Mutating a minibinder against a Digenea nucleoside-diphosphate kinase

The starting design is a 63-residue minibinder that lays its fifth strand alongside a strand of its target, nucleoside-diphosphate kinase from Digenea. All structures here are models, so read every effect on binding as a prediction and not a measurement.

Target sequence: MKFNICFVLGGPGAGKGTVCQQIVKEYGFVHLSAGELLRQARDSPGSEFASEIQEHMKNGTIVPAEITCGLLYQAMRKNSENANCTNFLVDGFPRNDENRLCWEKDLGPHTILKNVIVLDCPDDVSFDLLLYH

Starting binder: MPYYEIIKSDDPNILKFKNKDGKIFEFDYKKKKIINSIPDATVELKEINGEEVPFIILRPKKQ

Predicted complex (target, then binder):
């Protein structure tokens, strides 16, 4: 079984939240926010990565891509098992080349990247169009 | 007010969104074809892991 993925890229002022909500409403995707998953794992007592995530967030450093990819995959599997969902809208990821390469290695065998939506706001320097030359 | 509004499509394979000028972009992401283009939307097909992936790039005009 493979999951269908749409990435949504764009800076904080680009209206990603509104676009994501409308896509979920109109097309039945499950929205996964990488930031929300990291916060939930940070706040889960006994989670394998909770202390590491907390340390990175406290220090303002980037969480290792393997942790974030693992959380995304766990969320996809949970939604598939509990609600029979196979279509996911992923927001806040990838953010750099480490993220992209980890995704390709760890989630590539389990996913189909269907499209990417890029919100390139005029007052915002779009930071990640270069991730996928 | 958002730069784009996703609007309802009778075909689940067709993405529709409207810009602030009221023009509607339509893209069939199963066939990977633009059905209706607008000036502020570009689609680039990029090869990722042997698959063609549509990148739908939305560059709104500054109001």
């Amino acid at each position: 079984m493979k999951f269908n993925i749409c990435f949504v890229l764009g800076g904080p002022g680009a209206g990603k939240g509104t676009v994501c909500q409308q896509i979920v409403k109109e097309y039945g995707f499950v929205h996964l926010s990488a930031g929300e998953l990291l916060r939930q794992a940070r706040d889960s007592p006994g989670s394998e990565f909770a202390s590491e995530i907390q340390e990175h967030m406290k220090n303002g450093t980037i969480v290792p891509a393997e942790i974030t990819c693992g959380l995304l995959y766990q969320a996809m599997r949970k939604n598939s098992e509990n609600a029979n969902c196979t279509n996911f809208l992923v927001d806040g990821f990838p953010r750099n080349d480490e993220n992209r390469l980890c995704w390709e290695k760890d989630l590539g065998p389990h996913t189909i990247l269907k499209n990417v939506i890029v919100l390139d706001c005029p007052d915002d320097v779009s930071f990640d169009l270069l991730l996928y030359h | 007010m958002p730069y784009y509004e996703i609007i309802k499509s009778d075909d689940p394979n067709i993405l529709k969104f409207k810009n602030k000028d009221g023009k509607i972009f339509e893209f069939d992401y199963k066939k990977k074809k633009i059905i209706n283009s607008i000036p502020d939307a570009t689609v680039e097909l990029k090869e990722i892991n042997g698959e063609e992936v549509p990148f739908i790039i939305l560059r709104p005009k500054k109001q």

Binder P54, I56 and L58 form backbone hydrogen bonds with target V116, V118 and D120. The binder's N-terminal loop and first strand rest against the target helix carrying T18, Q22, I23, E26 and Y27. Each mutant is made from the baseline, the best design so far, and every mutation is in the binder.

Problem: Loop residue I7 grazes target Y27, and loop residue K61 has no steady contact. Does I7H with K61E show enhanced predicted affinity over the baseline?

Solution: No, comparable, so the baseline stays. H7 makes a backbone hydrogen bond to target Y27, and E61 remains free. Elsewhere, binder I57 gains target L129 while binder Y3 loses target C121, perhaps an even trade.

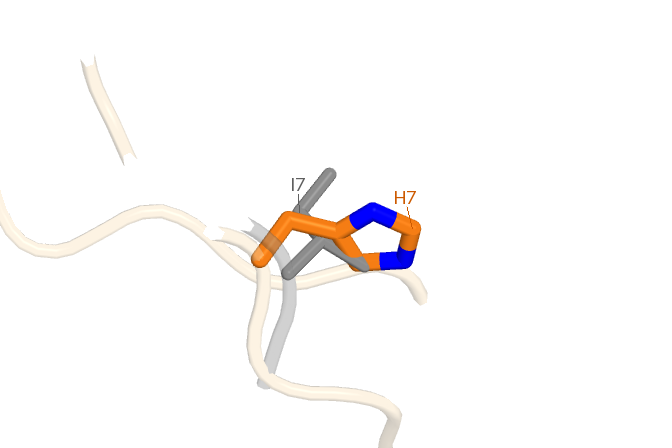
I7H, with no target residue near enough to draw; close-ups show old side chains in gray, new ones in orange and target residues in blue. Dashes in these pictures mark polar contacts in a single prediction; the discussion ignores those that don't recur across predictions.

Problem: I48, in the fourth strand, packs against target Y132, and loop residue N49 brushes target E104. Is I48W with N49R predicted to be favourable for binding?

Solution: Neutral, and neither is kept. W48 moves to target R100, W103, E104 and L113, while R49 hydrogen-bonds to the backbone of target E104 and G108. These added contacts bring no evident benefit.

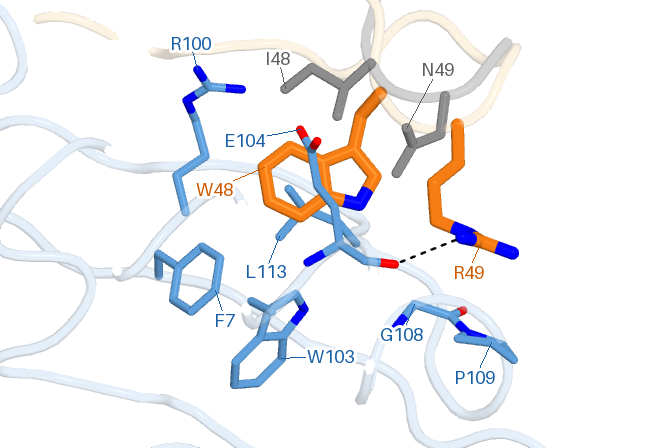
I48W and N49R with target R100, W103, E104, G108, P109 and L113.

Problem: Return to I7, at the edge of target Y27. Does I7L leave the predicted affinity intact?

Solution: Yes, intact, and the baseline is unchanged. Leucine touches Y27 just as lightly. With histidine also tolerated, this side chain probably contributes little.

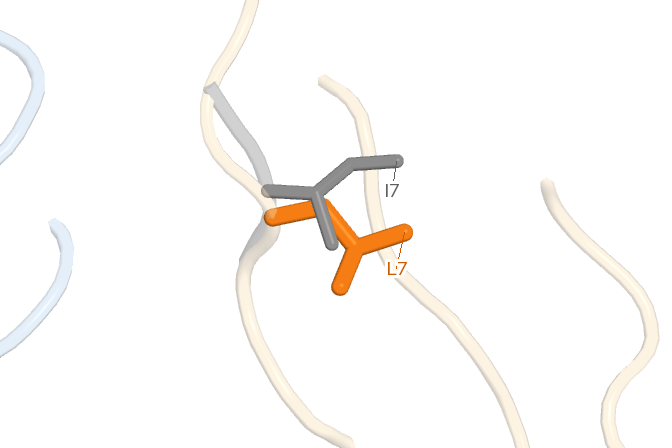
I7L, with no target residue close enough to appear.

Problem: Loop residue E5 skims target Q22, while F55 in the fifth strand packs against target V116 and Y132. True or false: E5K with F55R changes predicted binding very little.

Solution: False; it deteriorates sharply. K5 still skims Q22, but R55 makes only glancing contact with target V116, V118, L129 and Y132. A charge on this hydrophobic patch is the likelier culprit, though it is not tested alone.

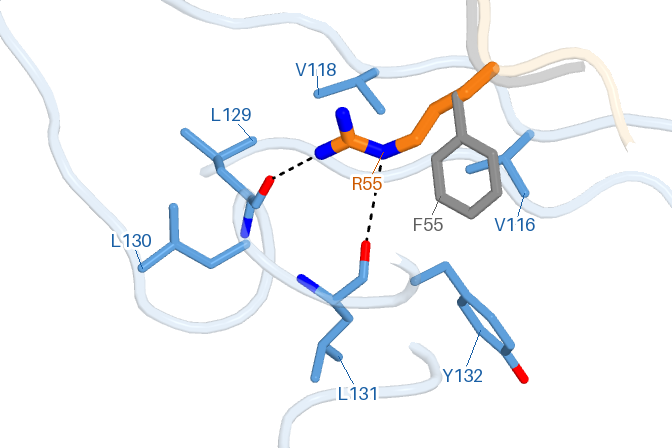
F55R with target V116, V118, L129 and Y132.

Problem: F55 lies on target V116 and Y132, and loop residue R59 forms a salt bridge with target D120. Does F55M with R59V enhance predicted affinity?

Solution: No, it is greatly diminished, and the model finds no reliable placement. Methionine lacks the flat ring and valine cannot make the salt bridge, so either loss could be responsible.

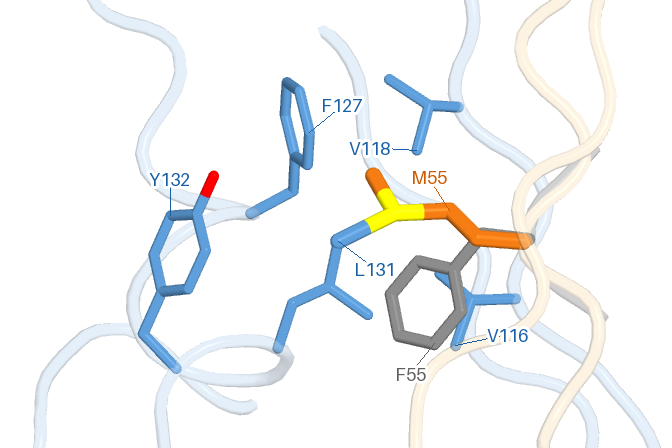
F55M with target V116, V118, F127, L131 and Y132.

Problem: Binder Y29 sits in a loop, only just reaching target N115. Is Y29V a favourable change for predicted binding?

Solution: Yes, favourable, and it becomes the baseline. V29 hardly touches N115 either, but binder F17 now packs against target I117. Removing the bulky tyrosine may let the first strand settle closer.

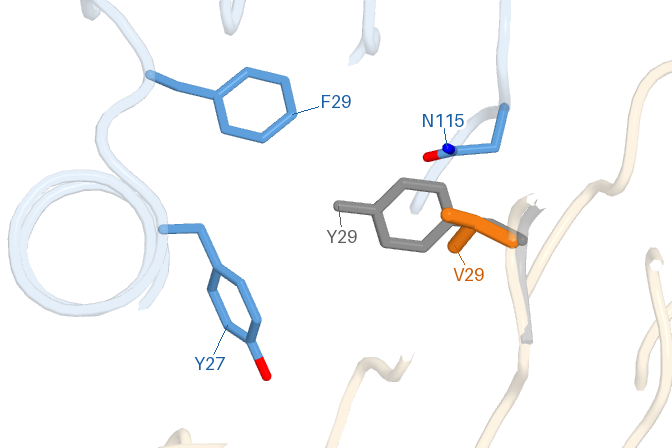
Y29V with target Y27, F29 and N115.

Problem: Loop residue I6 packs against target Q22, I23, E26 and Y27, and nearby S9 against Y27. P54 touches target N115 and pairs with the V116 backbone. Do I6N, S9L and P54E together leave predicted affinity intact?

Solution: No, it drops steeply, with no dependable bound pose. Polar asparagine plausibly suits the hydrophobic helix contact poorly, but the three effects cannot be separated.

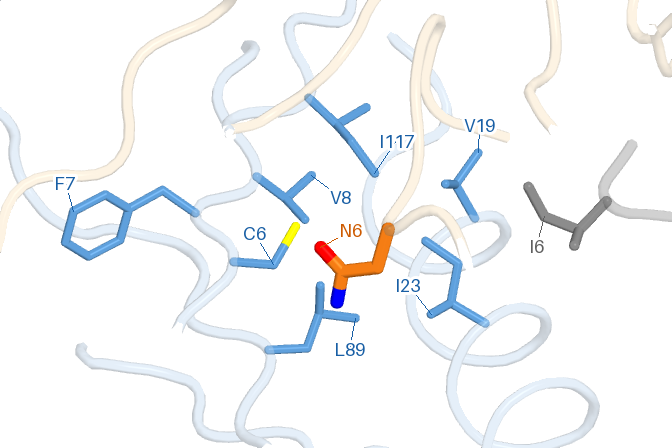
I6N, laid onto the earlier design's pose, with target residues including V19, I23 and I117.

Problem: F17, in the first strand, rests on target I117. True or false: F17R changes predicted binding very little.

Solution: False; it deteriorates severely, and the binder has no convincing pose. This mutation stands alone, so position 17 matters. Arginine probably puts a charge where nonpolar packing is needed, against the target or within the binder.

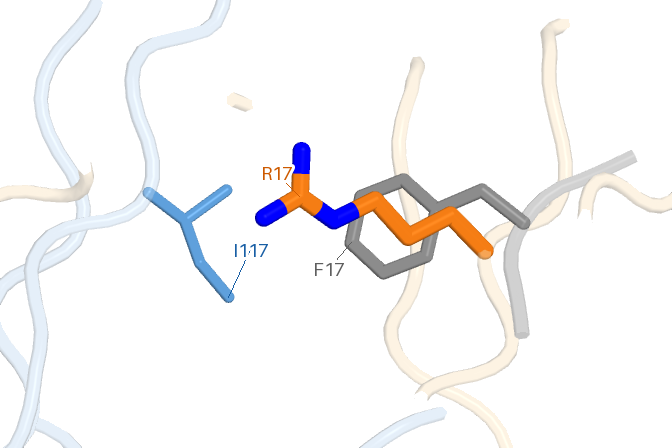
F17R, laid onto the earlier design's pose, with target I117.

Problem: Binder K23 and F27, both in the second strand, make no lasting target contact. Does K23E with F27I show enhanced predicted affinity?

Solution: Yes, enhanced, and both are carried forward. Neither new residue steadily touches the target. Binder V29 now packs against target N115 and binder Y4 gains a backbone hydrogen bond to target Q22, while a hydrogen bond to target Y27 and a salt bridge to target D123 disappear. The contacts do not clearly explain the gain.

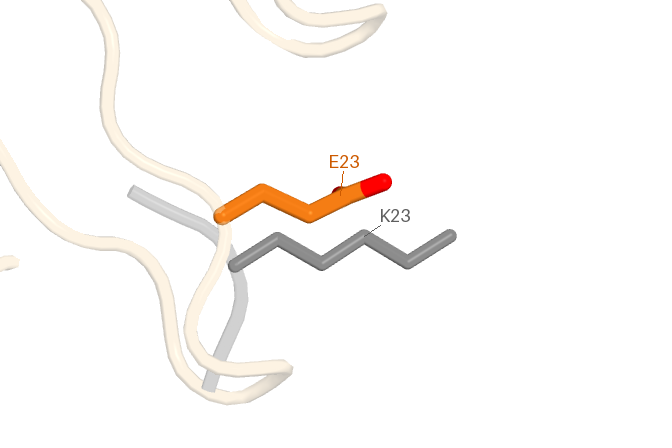
K23E, with no target residue within drawing distance.

Problem: L58 pairs with the backbone of target V118 and D120 and packs against target L119. Loop residue P60 now grazes target D120, C121 and P122. Is L58I with P60Y predicted to be favourable?

Solution: No, unfavourable. I58 keeps the same contacts, while Y60 reaches target A14 and bonds to the D120 backbone. Binder R59 loses its packing on D120, so a shift at the strand's end may outweigh these additions.

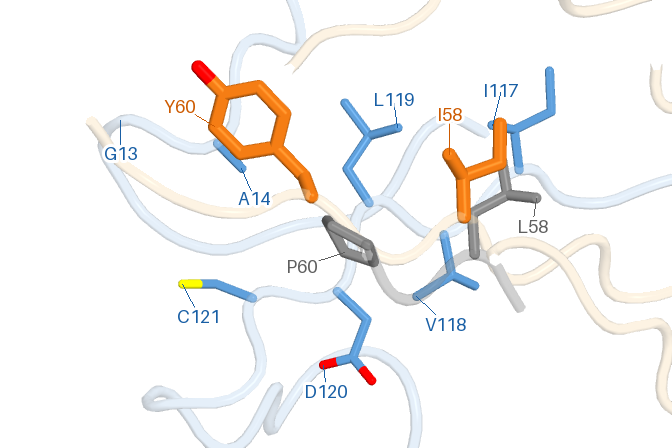
P60Y and L58I with target A14, V118, L119 and D120.

Problem: P54 packs against target N115 and pairs with target V116, while P60 lightly touches target D120 to P122. Does P54Y with P60L leave predicted affinity intact?

Solution: No, it drops a long way. L60 packs against target A14, L119, D120 and C121. Y54 keeps its backbone bond but loses N115, and binder F17 comes off target I117. Both mutants replacing P54 fare badly, suggesting that proline's compact, rigid ring fits here, though neither isolates it.

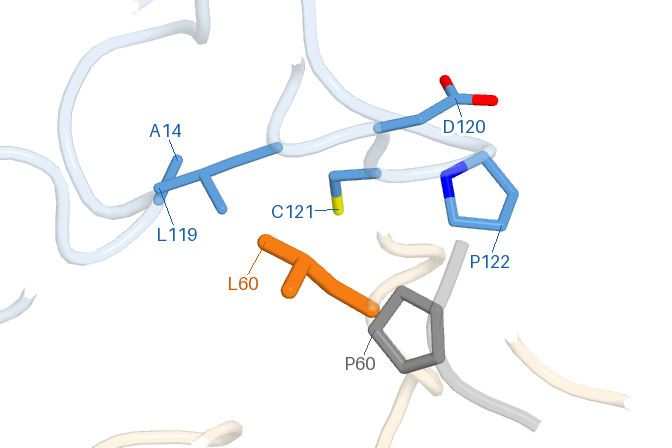
P60L with target A14, L119, D120, C121 and P122.

Problem: Loop residue K8 brushes target E26 and Y27, and I48 now brushes target E104 and L113. True or false: K8R with I48H changes predicted binding very little.

Solution: False; it deteriorates. R8 only grazes E26, while H48 packs against E104 and L113. The contacts offer no clear reason, but again closer packing from position 48 brings no gain.

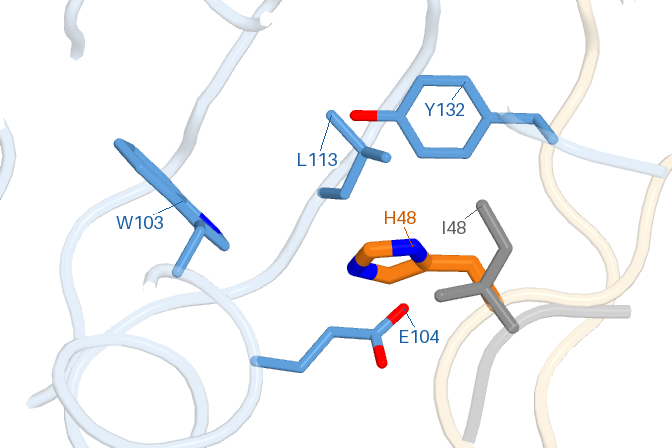
I48H with target W103, E104, L113 and Y132.

Problem: Three loop residues change: Y4, which has a backbone hydrogen bond to target Q22; K30, which skims target K114; and P60, which skims target D120 to P122. Do Y4W, K30L and P60R enhance predicted affinity?

Solution: No, it is comparable, and none is kept. W4 loses the bond, L30 remains peripheral, and R60 makes a backbone bond with target D123. Proline is apparently not essential at position 60.

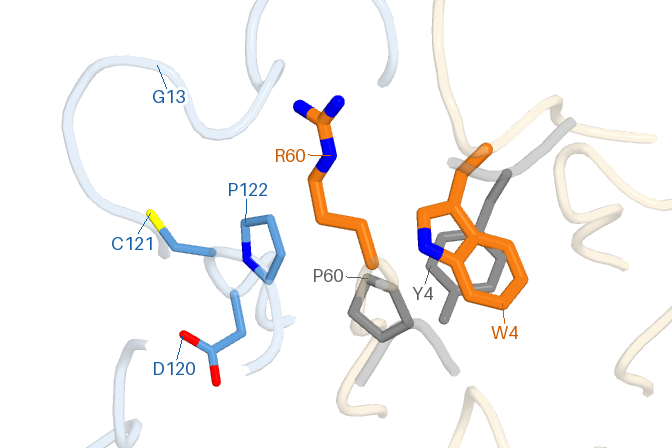
P60R and Y4W with target G13, D120, C121 and P122.

Problem: Y4 bonds to target Q22, first-strand L15 packs against target Y27, and R59 pairs its charge with target D120. Is combining Y4W, L15V and R59E favourable for predicted binding?

Solution: No, strongly unfavourable, and the pose changes. W4 lands on target L113 and V15 on target F127, while E59 has no steady partner. Since Y4W was tolerated before, suspicion falls on the shorter side chain at 15 or repulsion between E59 and D120.

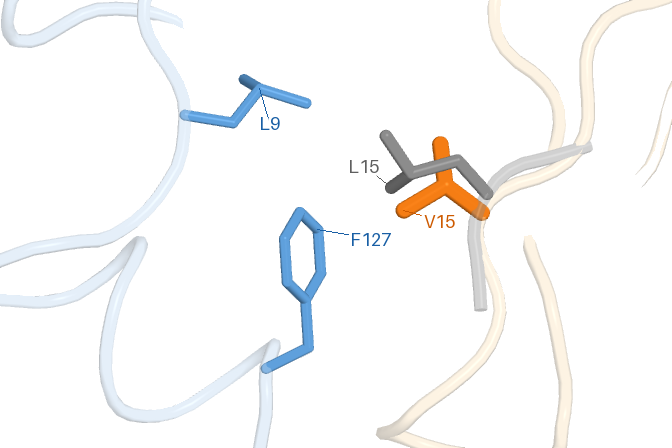
L15V, with the old binder laid onto the new pose, beside target L9 and F127.

Problem: P2, in the N-terminal loop, packs against target T18, and F17 against target I117. Does P2Y with F17M leave predicted affinity intact?

Solution: No, it falls heavily. Neither replacement holds a steady contact. Methionine is nonpolar, so position 17 may need the aromatic shape too, although P2Y could share the blame.

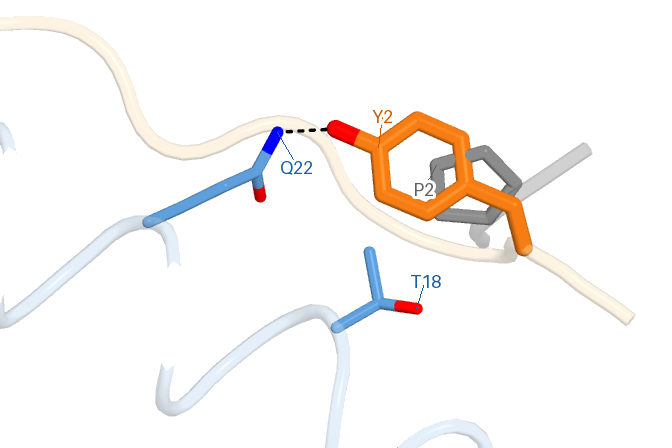
P2Y with target T18 and Q22.

Problem: P2 sits on target T18, and Y4 has its backbone bond to target Q22. True or false: P2S with Y4L changes predicted binding very little.

Solution: False; it deteriorates. S2 loses T18, L4 only grazes Q22, and binder F17 slips off target I117. Both replacements of P2 lose its contact, so proline may help hold the terminus against the helix.

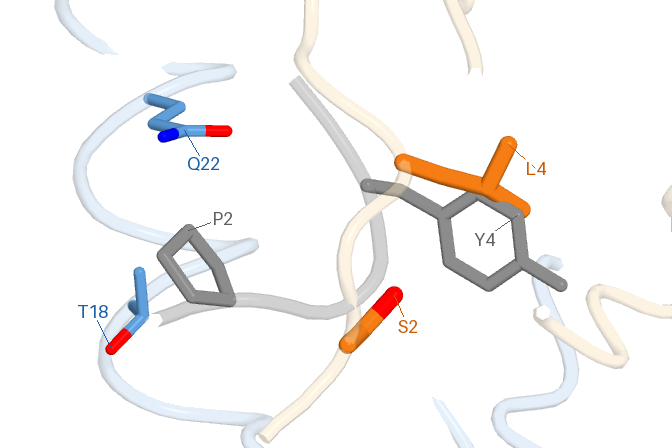
P2S and Y4L with target T18 and Q22.

Problem: I6 lies against target Q22, I23, E26 and Y27. In the first strand, I14 grazes target Y27 and L15 packs against it. Do I6V, I14V and L15F enhance predicted affinity?

Solution: Yes, enhanced, and all three join the baseline. V6 trades target E26 for V19 and keeps its backbone bond to Q22, while V14 stays marginal. F15 spans target Y27, F29, N115 and I117. Its ring plausibly fills the space between helix and strand, but the credit belongs to the set.

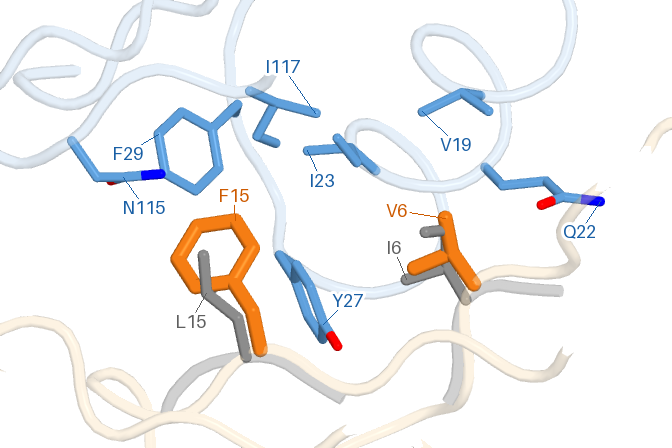
I6V and L15F with target V19, Q22, I23, Y27, F29, N115 and I117.

Problem: Among the loop residues, E5 brushes target Q22, V6 packs against target V19, Q22, I23 and Y27, and N13 hydrogen-bonds to target K114. Is combining E5R, V6R and N13P predicted to be favourable?

Solution: No, very unfavourable, with no trustworthy pose. Like asparagine earlier, arginine at position 6 probably suits the hydrophobic contact poorly. Proline also removes the polar side chain at 13, so the cause remains uncertain.

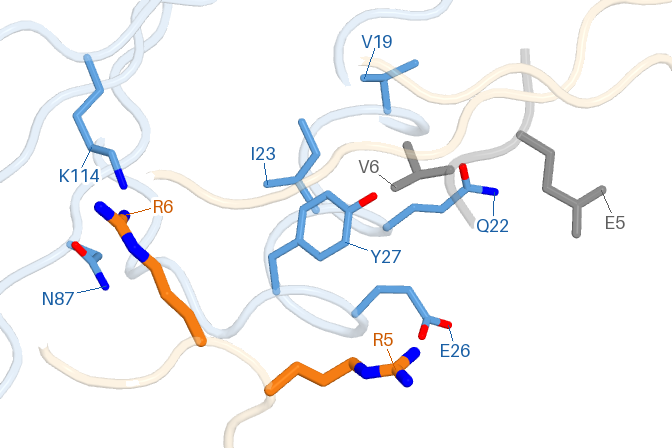
V6R and E5R, laid onto the earlier design's pose, with target V19, Q22, I23, E26 and Y27.

The best design overall carries I6V, I14V, L15F, K23E, F27I and Y29V. It is predicted to bind far better than the start, with a confidently modelled interface.

Final binder: MPYYEVIKSDDPNVFKFKNKDGEIFEIDVKKKKIINSIPDATVELKEINGEEVPFIILRPKKQ

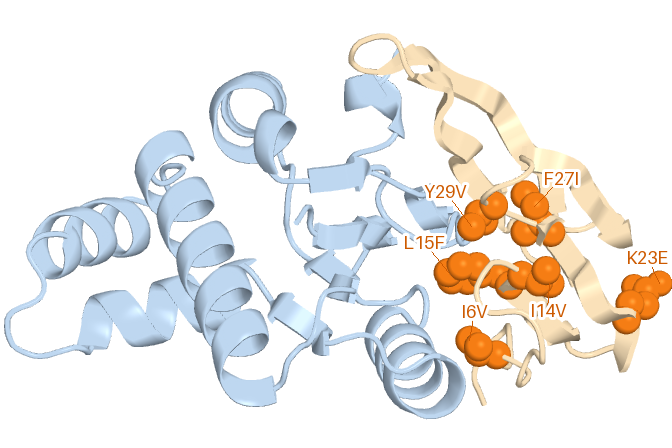
The final complex, with the target pale blue, the binder pale orange and side chains that differ from the start as orange spheres.

The predictions favor a binder strand, residues 54 to 58, paired with target V116, V118 and D120. Along it they favor proline at 54, phenylalanine at 55 against target V116 and Y132, and then arginine at 59 beside target D120. On the helix side, they favor proline at 2 against target T18 and a branched hydrophobic residue at 6 against target V19, I23 and Y27. Phenylalanines at 15 and 17 cover target Y27, F29 and I117, helped by a small valine at 29. Only the preferences at 17 and 29 rest on single mutations; the others are inferred from combinations.

The models argue against polar or charged side chains at binder positions 6, 17 and 55, and against giving up the salt bridge at 59. Extra contacts from positions 48, 49 and 60 bring no predicted gain in the combinations tried.